Nanobody substitutions against the FDX-ACB domain of phenylalanine--tRNA ligase

The target is the FDX-ACB domain of the beta subunit of phenylalanine--tRNA ligase from Nitrosococcus oceani, the enzyme that attaches phenylalanine to its tRNA.

Target sequence: SKFPAIRRDIAFLVNANIPVQVVFDCLKGCESDILKEFQLFDVYTGKGIDPDKKSLALKLILQHPSYTLTDDRVNIFIERVMALLVTELGAIIR

The binder is a 113-residue nanobody, with the starting sequence: DVQLVESGGGLVQPGGSLRLSCAASESIFRSQLMAWYRQGPGEQRELVAVIFKSGVTNYADSVKGRFTISRDNAKNMVYLLMSNLRPEDTAVYYCNRNKNGPWGQGTQVTVSS

A model of the two together, with the target as the first chain:
Amino acid sequence: SKFPAIRRDIAFLVNANIPVQVVFDCLKGCESDILKEFQLFDVYTGKGIDPDKKSLALKLILQHPSYTLTDDRVNIFIERVMALLVTELGAIIR
Amino acid sequence: DVQLVESGGGLVQPGGSLRLSCAASESIFRSQLMAWYRQGPGEQRELVAVIFKSGVTNYADSVKGRFTISRDNAKNMVYLLMSNLRPEDTAVYYCNRNKNGPWGQGTQVTVSS
């Protein structure tokens, strides 16, 4: 596409026992015409995080083939992803 | 200091409706999201519905199509409109920005003939 791609990162806590594949499966349910890729780029369990939790950082690359995405369109999509993480995985958004 | 006040619960027959209200402190209400949770007798607290600042919502499968979460940003209020209530909806209902507390007193909803 000749229209700009936009990166957004989401950081969130989940129970440590939730496998990363379960997170990926949840995100596949929200794939859309603007989500080009997503990648987990950080997993942290250690000081500052409750022992039963882990912190995950997720990169999303958003782009549309026919127009430039507005901040509002991006924000609404990001909120839908966060809503899925919260309702399906019990995530706590950071 | 009291940060969350839930109200609007009561005793209702199956098939009935109730509207719950939550008054939140400004610092809590300005979070990215607000949510309703519920805890039935002997059960763990579970998420019921979530609403983000822009109005994006999602629901637990057990209440989808029957409950509606909404917010009034001017009054720092969150609401839960519950329709077609069932006995399994009986619980203490709580609002919060996440599941980690602190929690308000909650409001009891009892669905019984």

The site comprises a helical stretch of the target, N75 to E88, and the loop that follows, including A91 to R94. Numbering is sequential along each chain, with no antibody scheme. Nothing here is measured; all structures and effects on binding are computed.

Initially, the binder's CDR2 lies against the helix through F52, S54, V56 and N58, helped by framework L47, while N98 and K99 of CDR3 reach the loop. Substitutions are always in the binder, and each design is made from and compared with the incumbent, the best so far.

Q: How does S54->A/T57->S/N58->L rate as a modification to binding?

A: Very harmful, by prediction. In CDR2, A54 trades serine's side-chain hydrogen bond to target E79 for a backbone one. L58 packs against target A83 and T87 but cannot keep asparagine's hydrogen bond to T87, and position 57 stays out of steady contact. Binder L47 also loses target V86 and T87. These losses may matter, but no single substitution can be blamed.

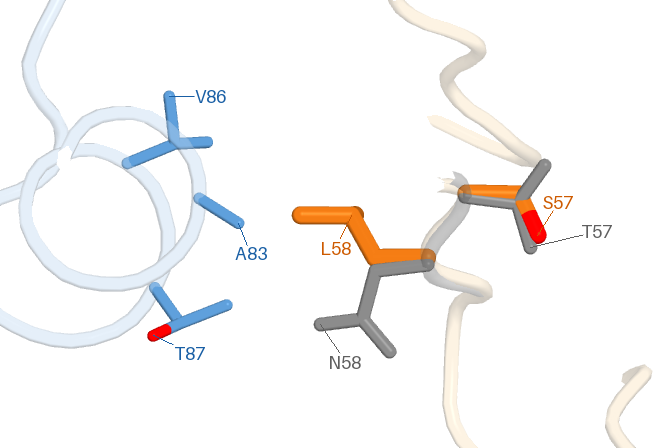
N58->L/T57->S near target A83, V86 and T87, with the old binder laid onto the new pose; old side chains are gray, new ones orange and target residues blue. Throughout, dashed lines are the polar contacts of just the one model drawn; some don't hold up in repeat predictions, and the text doesn't count them.

Q: What does Q32->L do to complex formation?

A: Complex formation is predicted to be strongly disfavoured. Q32, in CDR1, only grazes target M82, I93 and R94. Leucine settles against the hydrophobic M82 and I93, but binder N98 loses its packing on target I92. The gain in CDR1 may come at CDR3's expense.

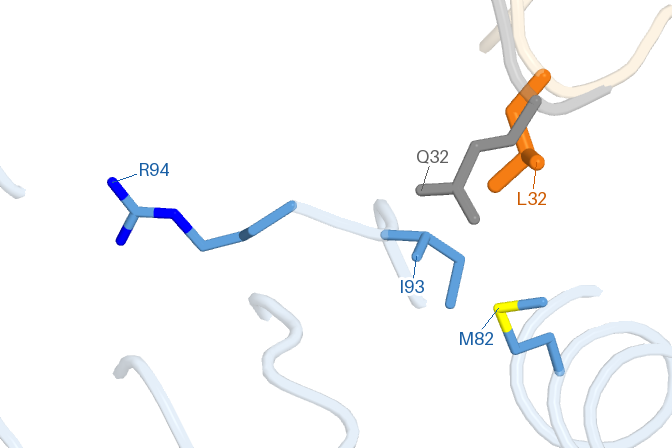
Q32->L with target M82, I93 and R94.

Q: Is L33->I an upgrade or a downgrade from the incumbent?

A: A large predicted downgrade. L33, in CDR1, brushes target V86 and I93, and with isoleucine no reliable binding pose emerges. So light a contact does not explain this; branching nearer the backbone may disturb the binder's local shape.

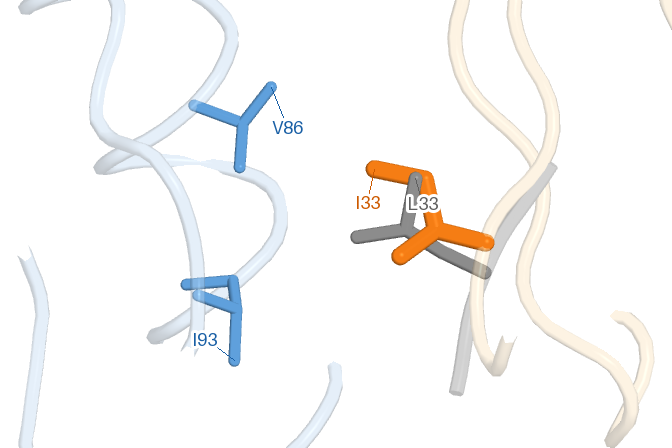
L33->I with target V86 and I93.

Q: Does F52->L damage the interface or help it?

A: It is predicted to benefit binding, and L52 enters the incumbent. Leucine covers target E79, M82 and A83 as phenylalanine did, so this patch does not seem to require a ring. Binder S54 adds a backbone hydrogen bond to target E79, and framework D61 is no longer near the like-charged target E88. A small reseating of the binder may account for the gain.

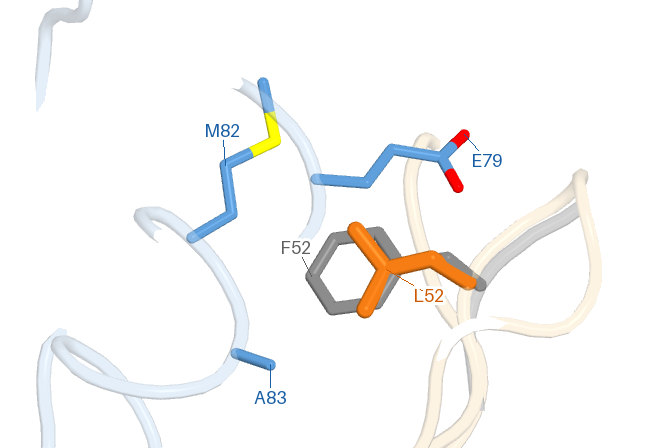
F52->L with target E79, M82 and A83.

Q: How does binding shift, if at all, with L33->I/L52->D?

A: Predicted binding shifts sharply downward, with no dependable pose. Aspartate would replace hydrophobic packing on target M82 and A83 with a negative charge beside target E79. That looks unsuitable, but I33 has already fared badly alone, so the cost of D52 is unknown.

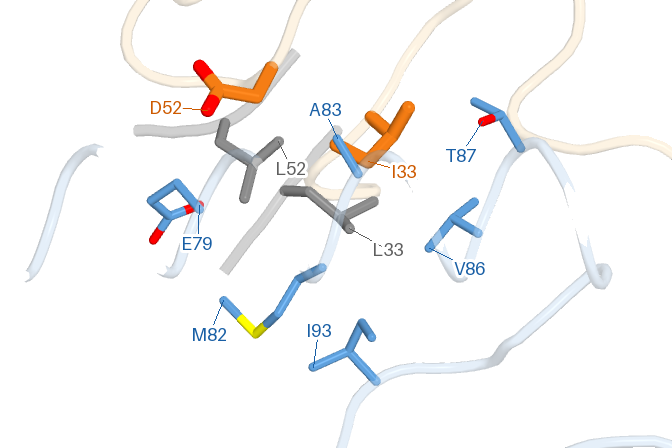
L52->D/L33->I with target E79, M82, A83, V86 and I93.

Q: How does predicted binding with L52->I/S54->V/V56->I compare with the incumbent's?

A: It declines greatly, and the binder cannot be placed with confidence. All of these CDR2 positions meet target E79, and V56 also rests on target R80. Valine removes the hydrogen-bonding hydroxyl at 54, and the resulting cluster of beta-branched residues may crowd the loop. Their separate effects are unresolved.

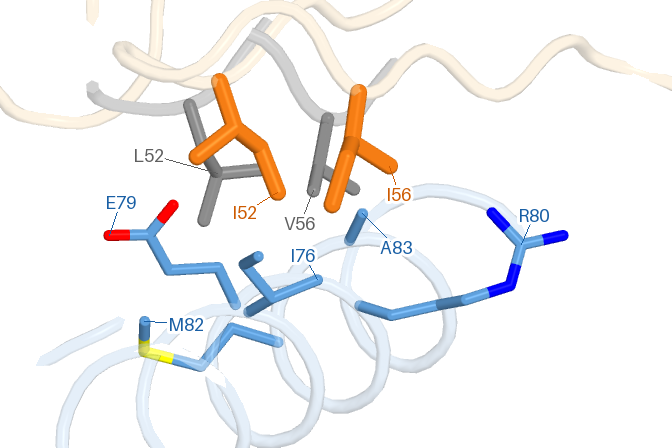
L52->I/V56->I with target E79, R80, M82 and A83.

Q: How does L52->I/N98->Y rate?

A: Very harmful to predicted binding, and the binder adopts a different pose. I52 lies on target A83 and V86, leaving E79 and M82. Y98 abandons target I92 for I78, M82 and I93. The ring may compete for the surface L52 occupied, though either substitution could drive the move.

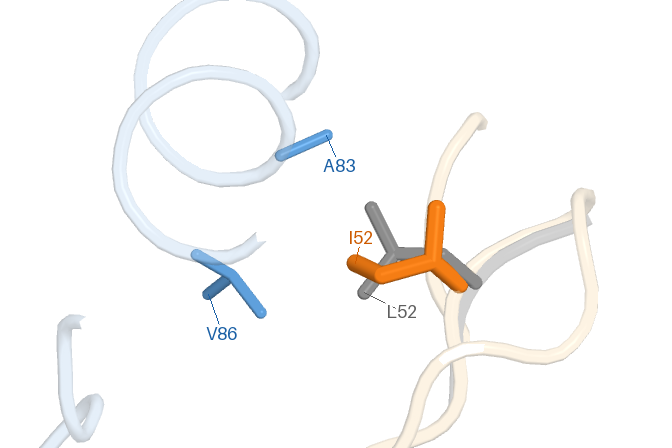
L52->I with target A83 and V86, the old binder laid onto the new pose.

Q: What is the outcome of S54->Y/V56->Q for complex formation?

A: It is predicted to be heavily disfavoured, without a trustworthy pose. The incumbent hydrogen-bonds to target E79 through S54 and packs on target E79 and R80 through V56. A bulky ring beside a longer, polar side chain may fit poorly here, but neither is tested alone.

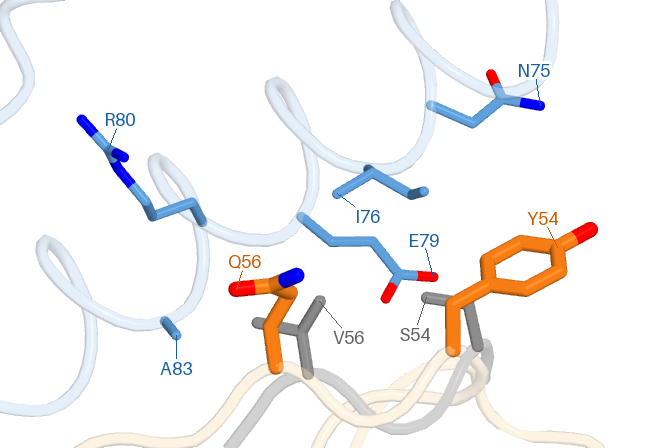
S54->Y/V56->Q with target N75, I76, E79 and R80.

Q: Where does S54->P/G55->V/Y59->W stand against the incumbent?

A: It is a steep predicted downgrade, with no convincing pose. Proline has neither the hydroxyl nor the backbone NH with which S54 can bond to target E79. G55 and Y59 only skim target E79 and T87, respectively, but glycine permits turns that valine resists. A distorted CDR2 is one plausible cause.

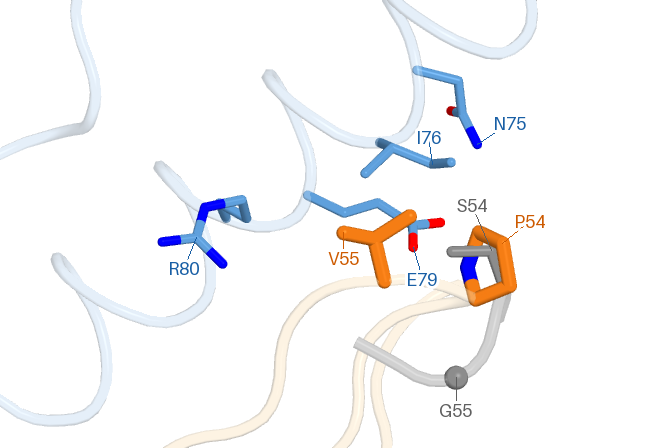
S54->P/G55->V near target N75, I76, E79 and R80, with the variant laid onto the earlier design's pose.

Q: How does the interface fare with N100->V?

A: Binding is predicted to suffer badly, and no reliable pose is found. N100, in CDR3, has only a glancing contact with target I92, so the contacts explain little. Asparagine may support a loop conformation that valine cannot.

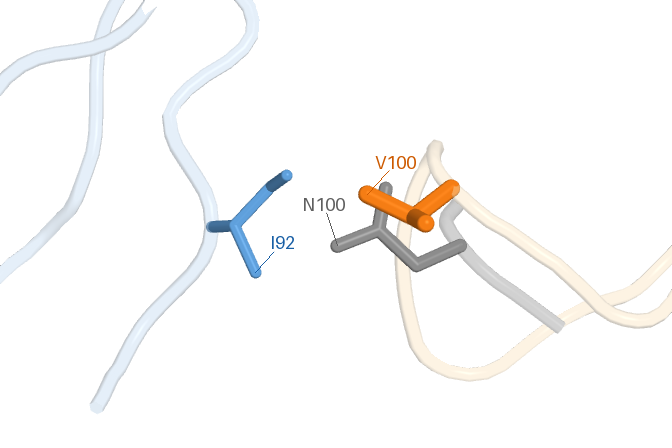
N100->V with target I92.

Q: Which way, if any, does Q32->Y move binding?

A: Far downward, by prediction, leaving the pose uncertain. Glutamine sits at the fringe of target M82 and I93, where a rigid ring may not fit. Neither hydrophobic replacement tried here so far has turned that proximity into an advantage.

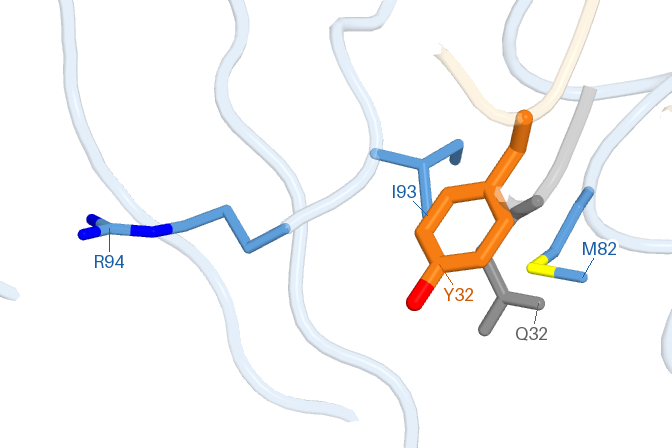
Q32->Y with target M82, I93 and R94.

Q: Compared with the incumbent, how well is V56->H/N58->H expected to bind?

A: Much less well, with no credible pose. V56 packs on target E79 and R80, while N58 both packs on and hydrogen-bonds to target T87. Histidine can form hydrogen bonds too, but its ring may be too broad at one or both positions.

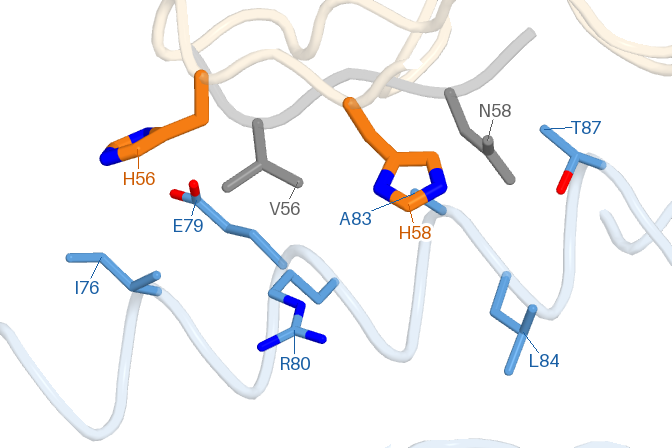
V56->H/N58->H with target E79, R80, A83 and T87.

Q: How would you rate T57->W/N98->Q?

A: Beneficial, by prediction, and both are carried into the incumbent. Q98, one methylene longer than asparagine, keeps the packing on target I92 and adds hydrogen bonds to the backbone of target A91 and I93. An amide suits such exposed backbone. W57 makes marginal contact with target A83, where threonine had no steady contact.

Elsewhere, binder V50 gains packing on target V86, and N58 on target A83. Binder K99 releases target G90 and I92, L47 leaves target T87, and D61 returns near target E88. The Q98 bonds are an appealing explanation, but W57 may contribute.

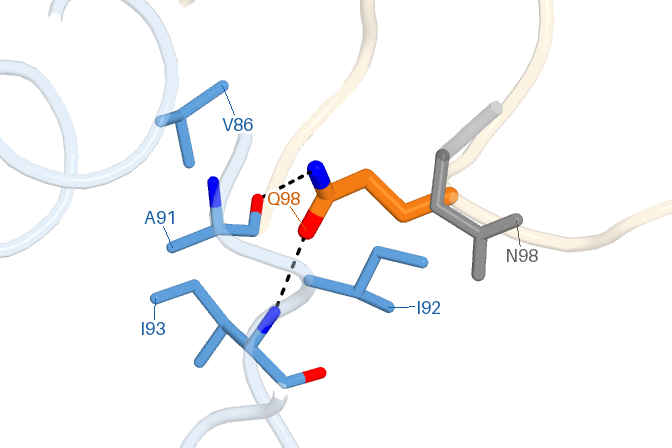
N98->Q with target V86, A91, I92 and I93.

Q: What effect does V50->F have on complex formation?

A: It is predicted to be strongly disfavoured, with no secure placement of the binder. V50, in CDR2, already fits against target A83 and V86. Phenylalanine probably overfills that space and holds the surfaces apart.

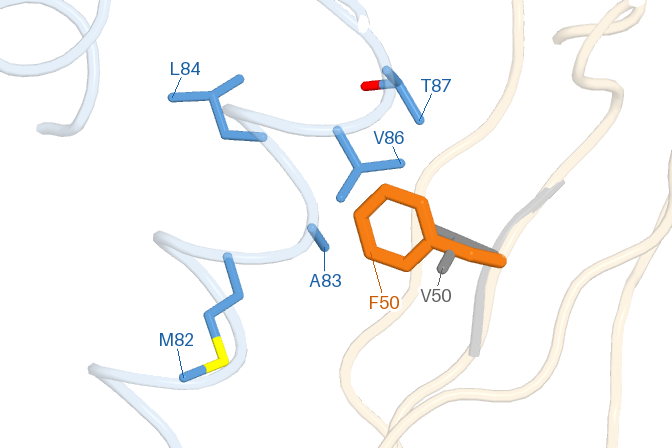
V50->F with target M82, A83, V86 and T87.

Q: Is S54->L a step up or down?

A: Essentially a lateral move in predicted binding, so the incumbent keeps serine. Leucine gives up the side-chain hydrogen bond to target E79, retains the backbone one, and packs on target N75, I76 and E79. Binder K53 adds a backbone hydrogen bond to that glutamate, and L47 regains target T87. These gains appear to offset the lost hydroxyl.

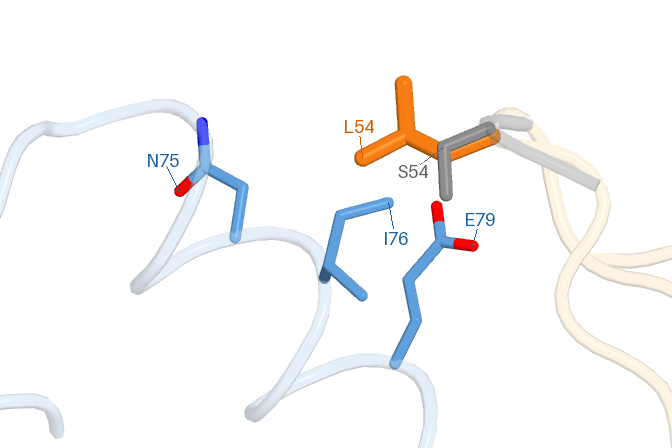
S54->L with target N75, I76 and E79.

Q: Does S54->R/Q98->P harm or help the interface?

A: Predicted binding suffers greatly. R54 keeps the backbone hydrogen bond to target E79, forms a salt bridge with it, and packs on it and target N75. P98, however, touches target V86 and loses glutamine's hold on target A91, I92 and I93. Binder L47 and V50 gain packing on target T87. Losing the loop plausibly outweighs these additions, although arginine is not tested alone.

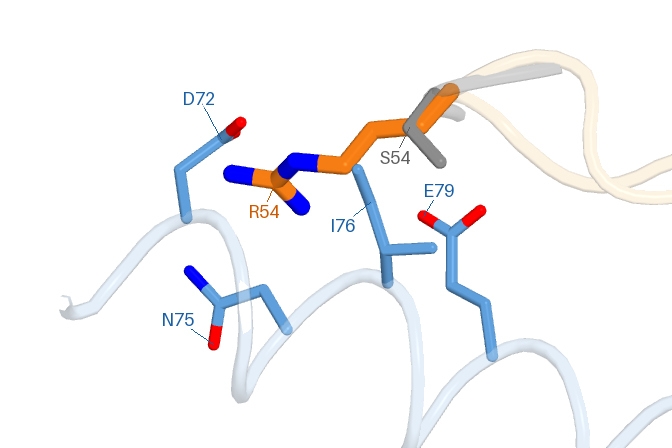
S54->R with target D72, N75, I76 and E79.

Q: How does binding shift with Q32->L on the present incumbent?

A: It is predicted to stay about level, and the incumbent keeps Q32. Leucine again turns slight contact into packing on target M82 and I93, but this time position 98 keeps target I92. Perhaps the hydrogen-bonded Q98 is harder to dislodge than N98. The same substitution can fare differently in different backgrounds.

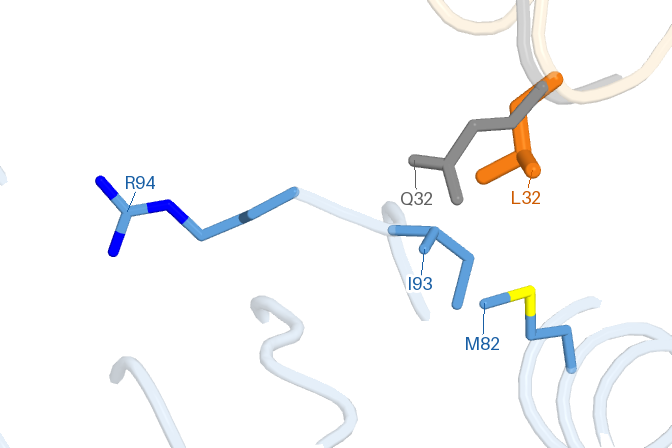
Q32->L with target M82, I93 and R94.

Q: How does predicted binding with L52->F/S54->L/G101->E compare with the incumbent's?

A: It improves, and all three substitutions are kept. F52 covers target E79, M82 and A83, as leucine did. L54 again trades serine's side-chain hydrogen bond for packing on target N75, I76 and E79, retaining the backbone bond, and L47 regains target T87. Position 101, in CDR3, has no steady target contact before or after.

L54 alone was neutral and leucine earlier outperformed F52, so the contacts do not identify the cause. The substitutions may cooperate, or E101 may act indirectly.

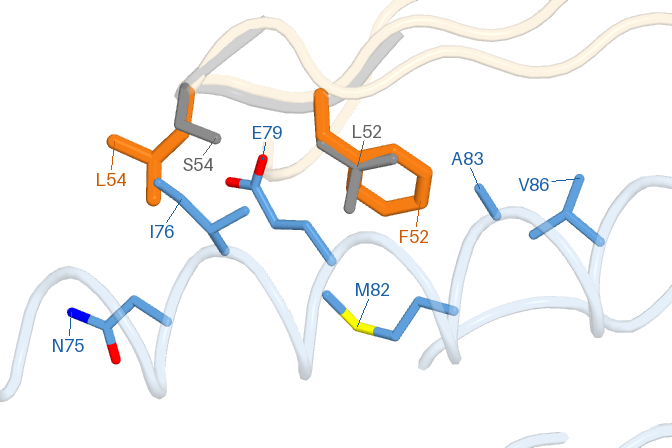
L52->F/S54->L with target N75, I76, E79, M82 and A83.

This design is the best overall, with a confidently modelled interface and far better predicted binding than the start. Its net changes are S54->L/T57->W/N98->Q/G101->E.

Final sequence: DVQLVESGGGLVQPGGSLRLSCAASESIFRSQLMAWYRQGPGEQRELVAVIFKLGVWNYADSVKGRFTISRDNAKNMVYLLMSNLRPEDTAVYYCNRQKNEPWGQGTQVTVSS

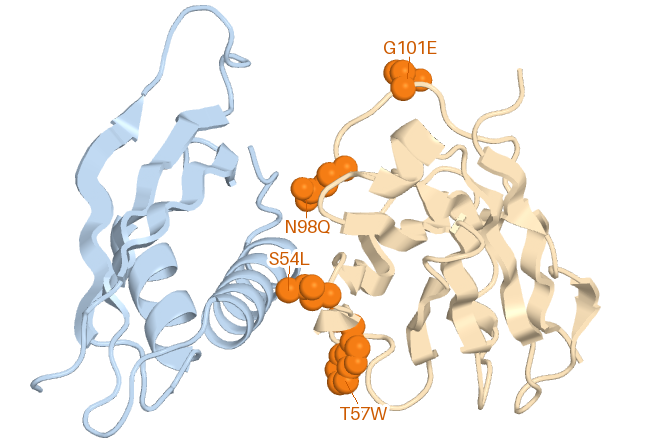
The whole final complex, target in pale blue and binder in pale orange, with side chains that differ from the start as orange spheres.

Along the target helix, the predictions favor well-fitted hydrophobic side chains: binder L47 on V86 and T87, a small V50 on A83 and V86, phenylalanine or leucine at 52 on E79, M82 and A83, and V56 on E79 and R80. They accept serine or leucine at binder 54, with its backbone bonded to target E79, and favor keeping N58 bonded to target T87. At the target loop, they favor glutamine at binder 98, packing on I92 and bonding to the backbone of A91 and I93. W57 and E101 accompany gains without being shown to cause them.

The predictions argue against phenylalanine at binder 50, tyrosine at 32, isoleucine at 33 and valine at 100. With less certainty, since these appear only in combinations, they discourage aspartate or isoleucine at 52, proline at 54 or 98, tyrosine at 98, and replacing G55, V56 or N58. Overall, they favor a binder that holds both helix and loop, without trading either for extra contacts elsewhere.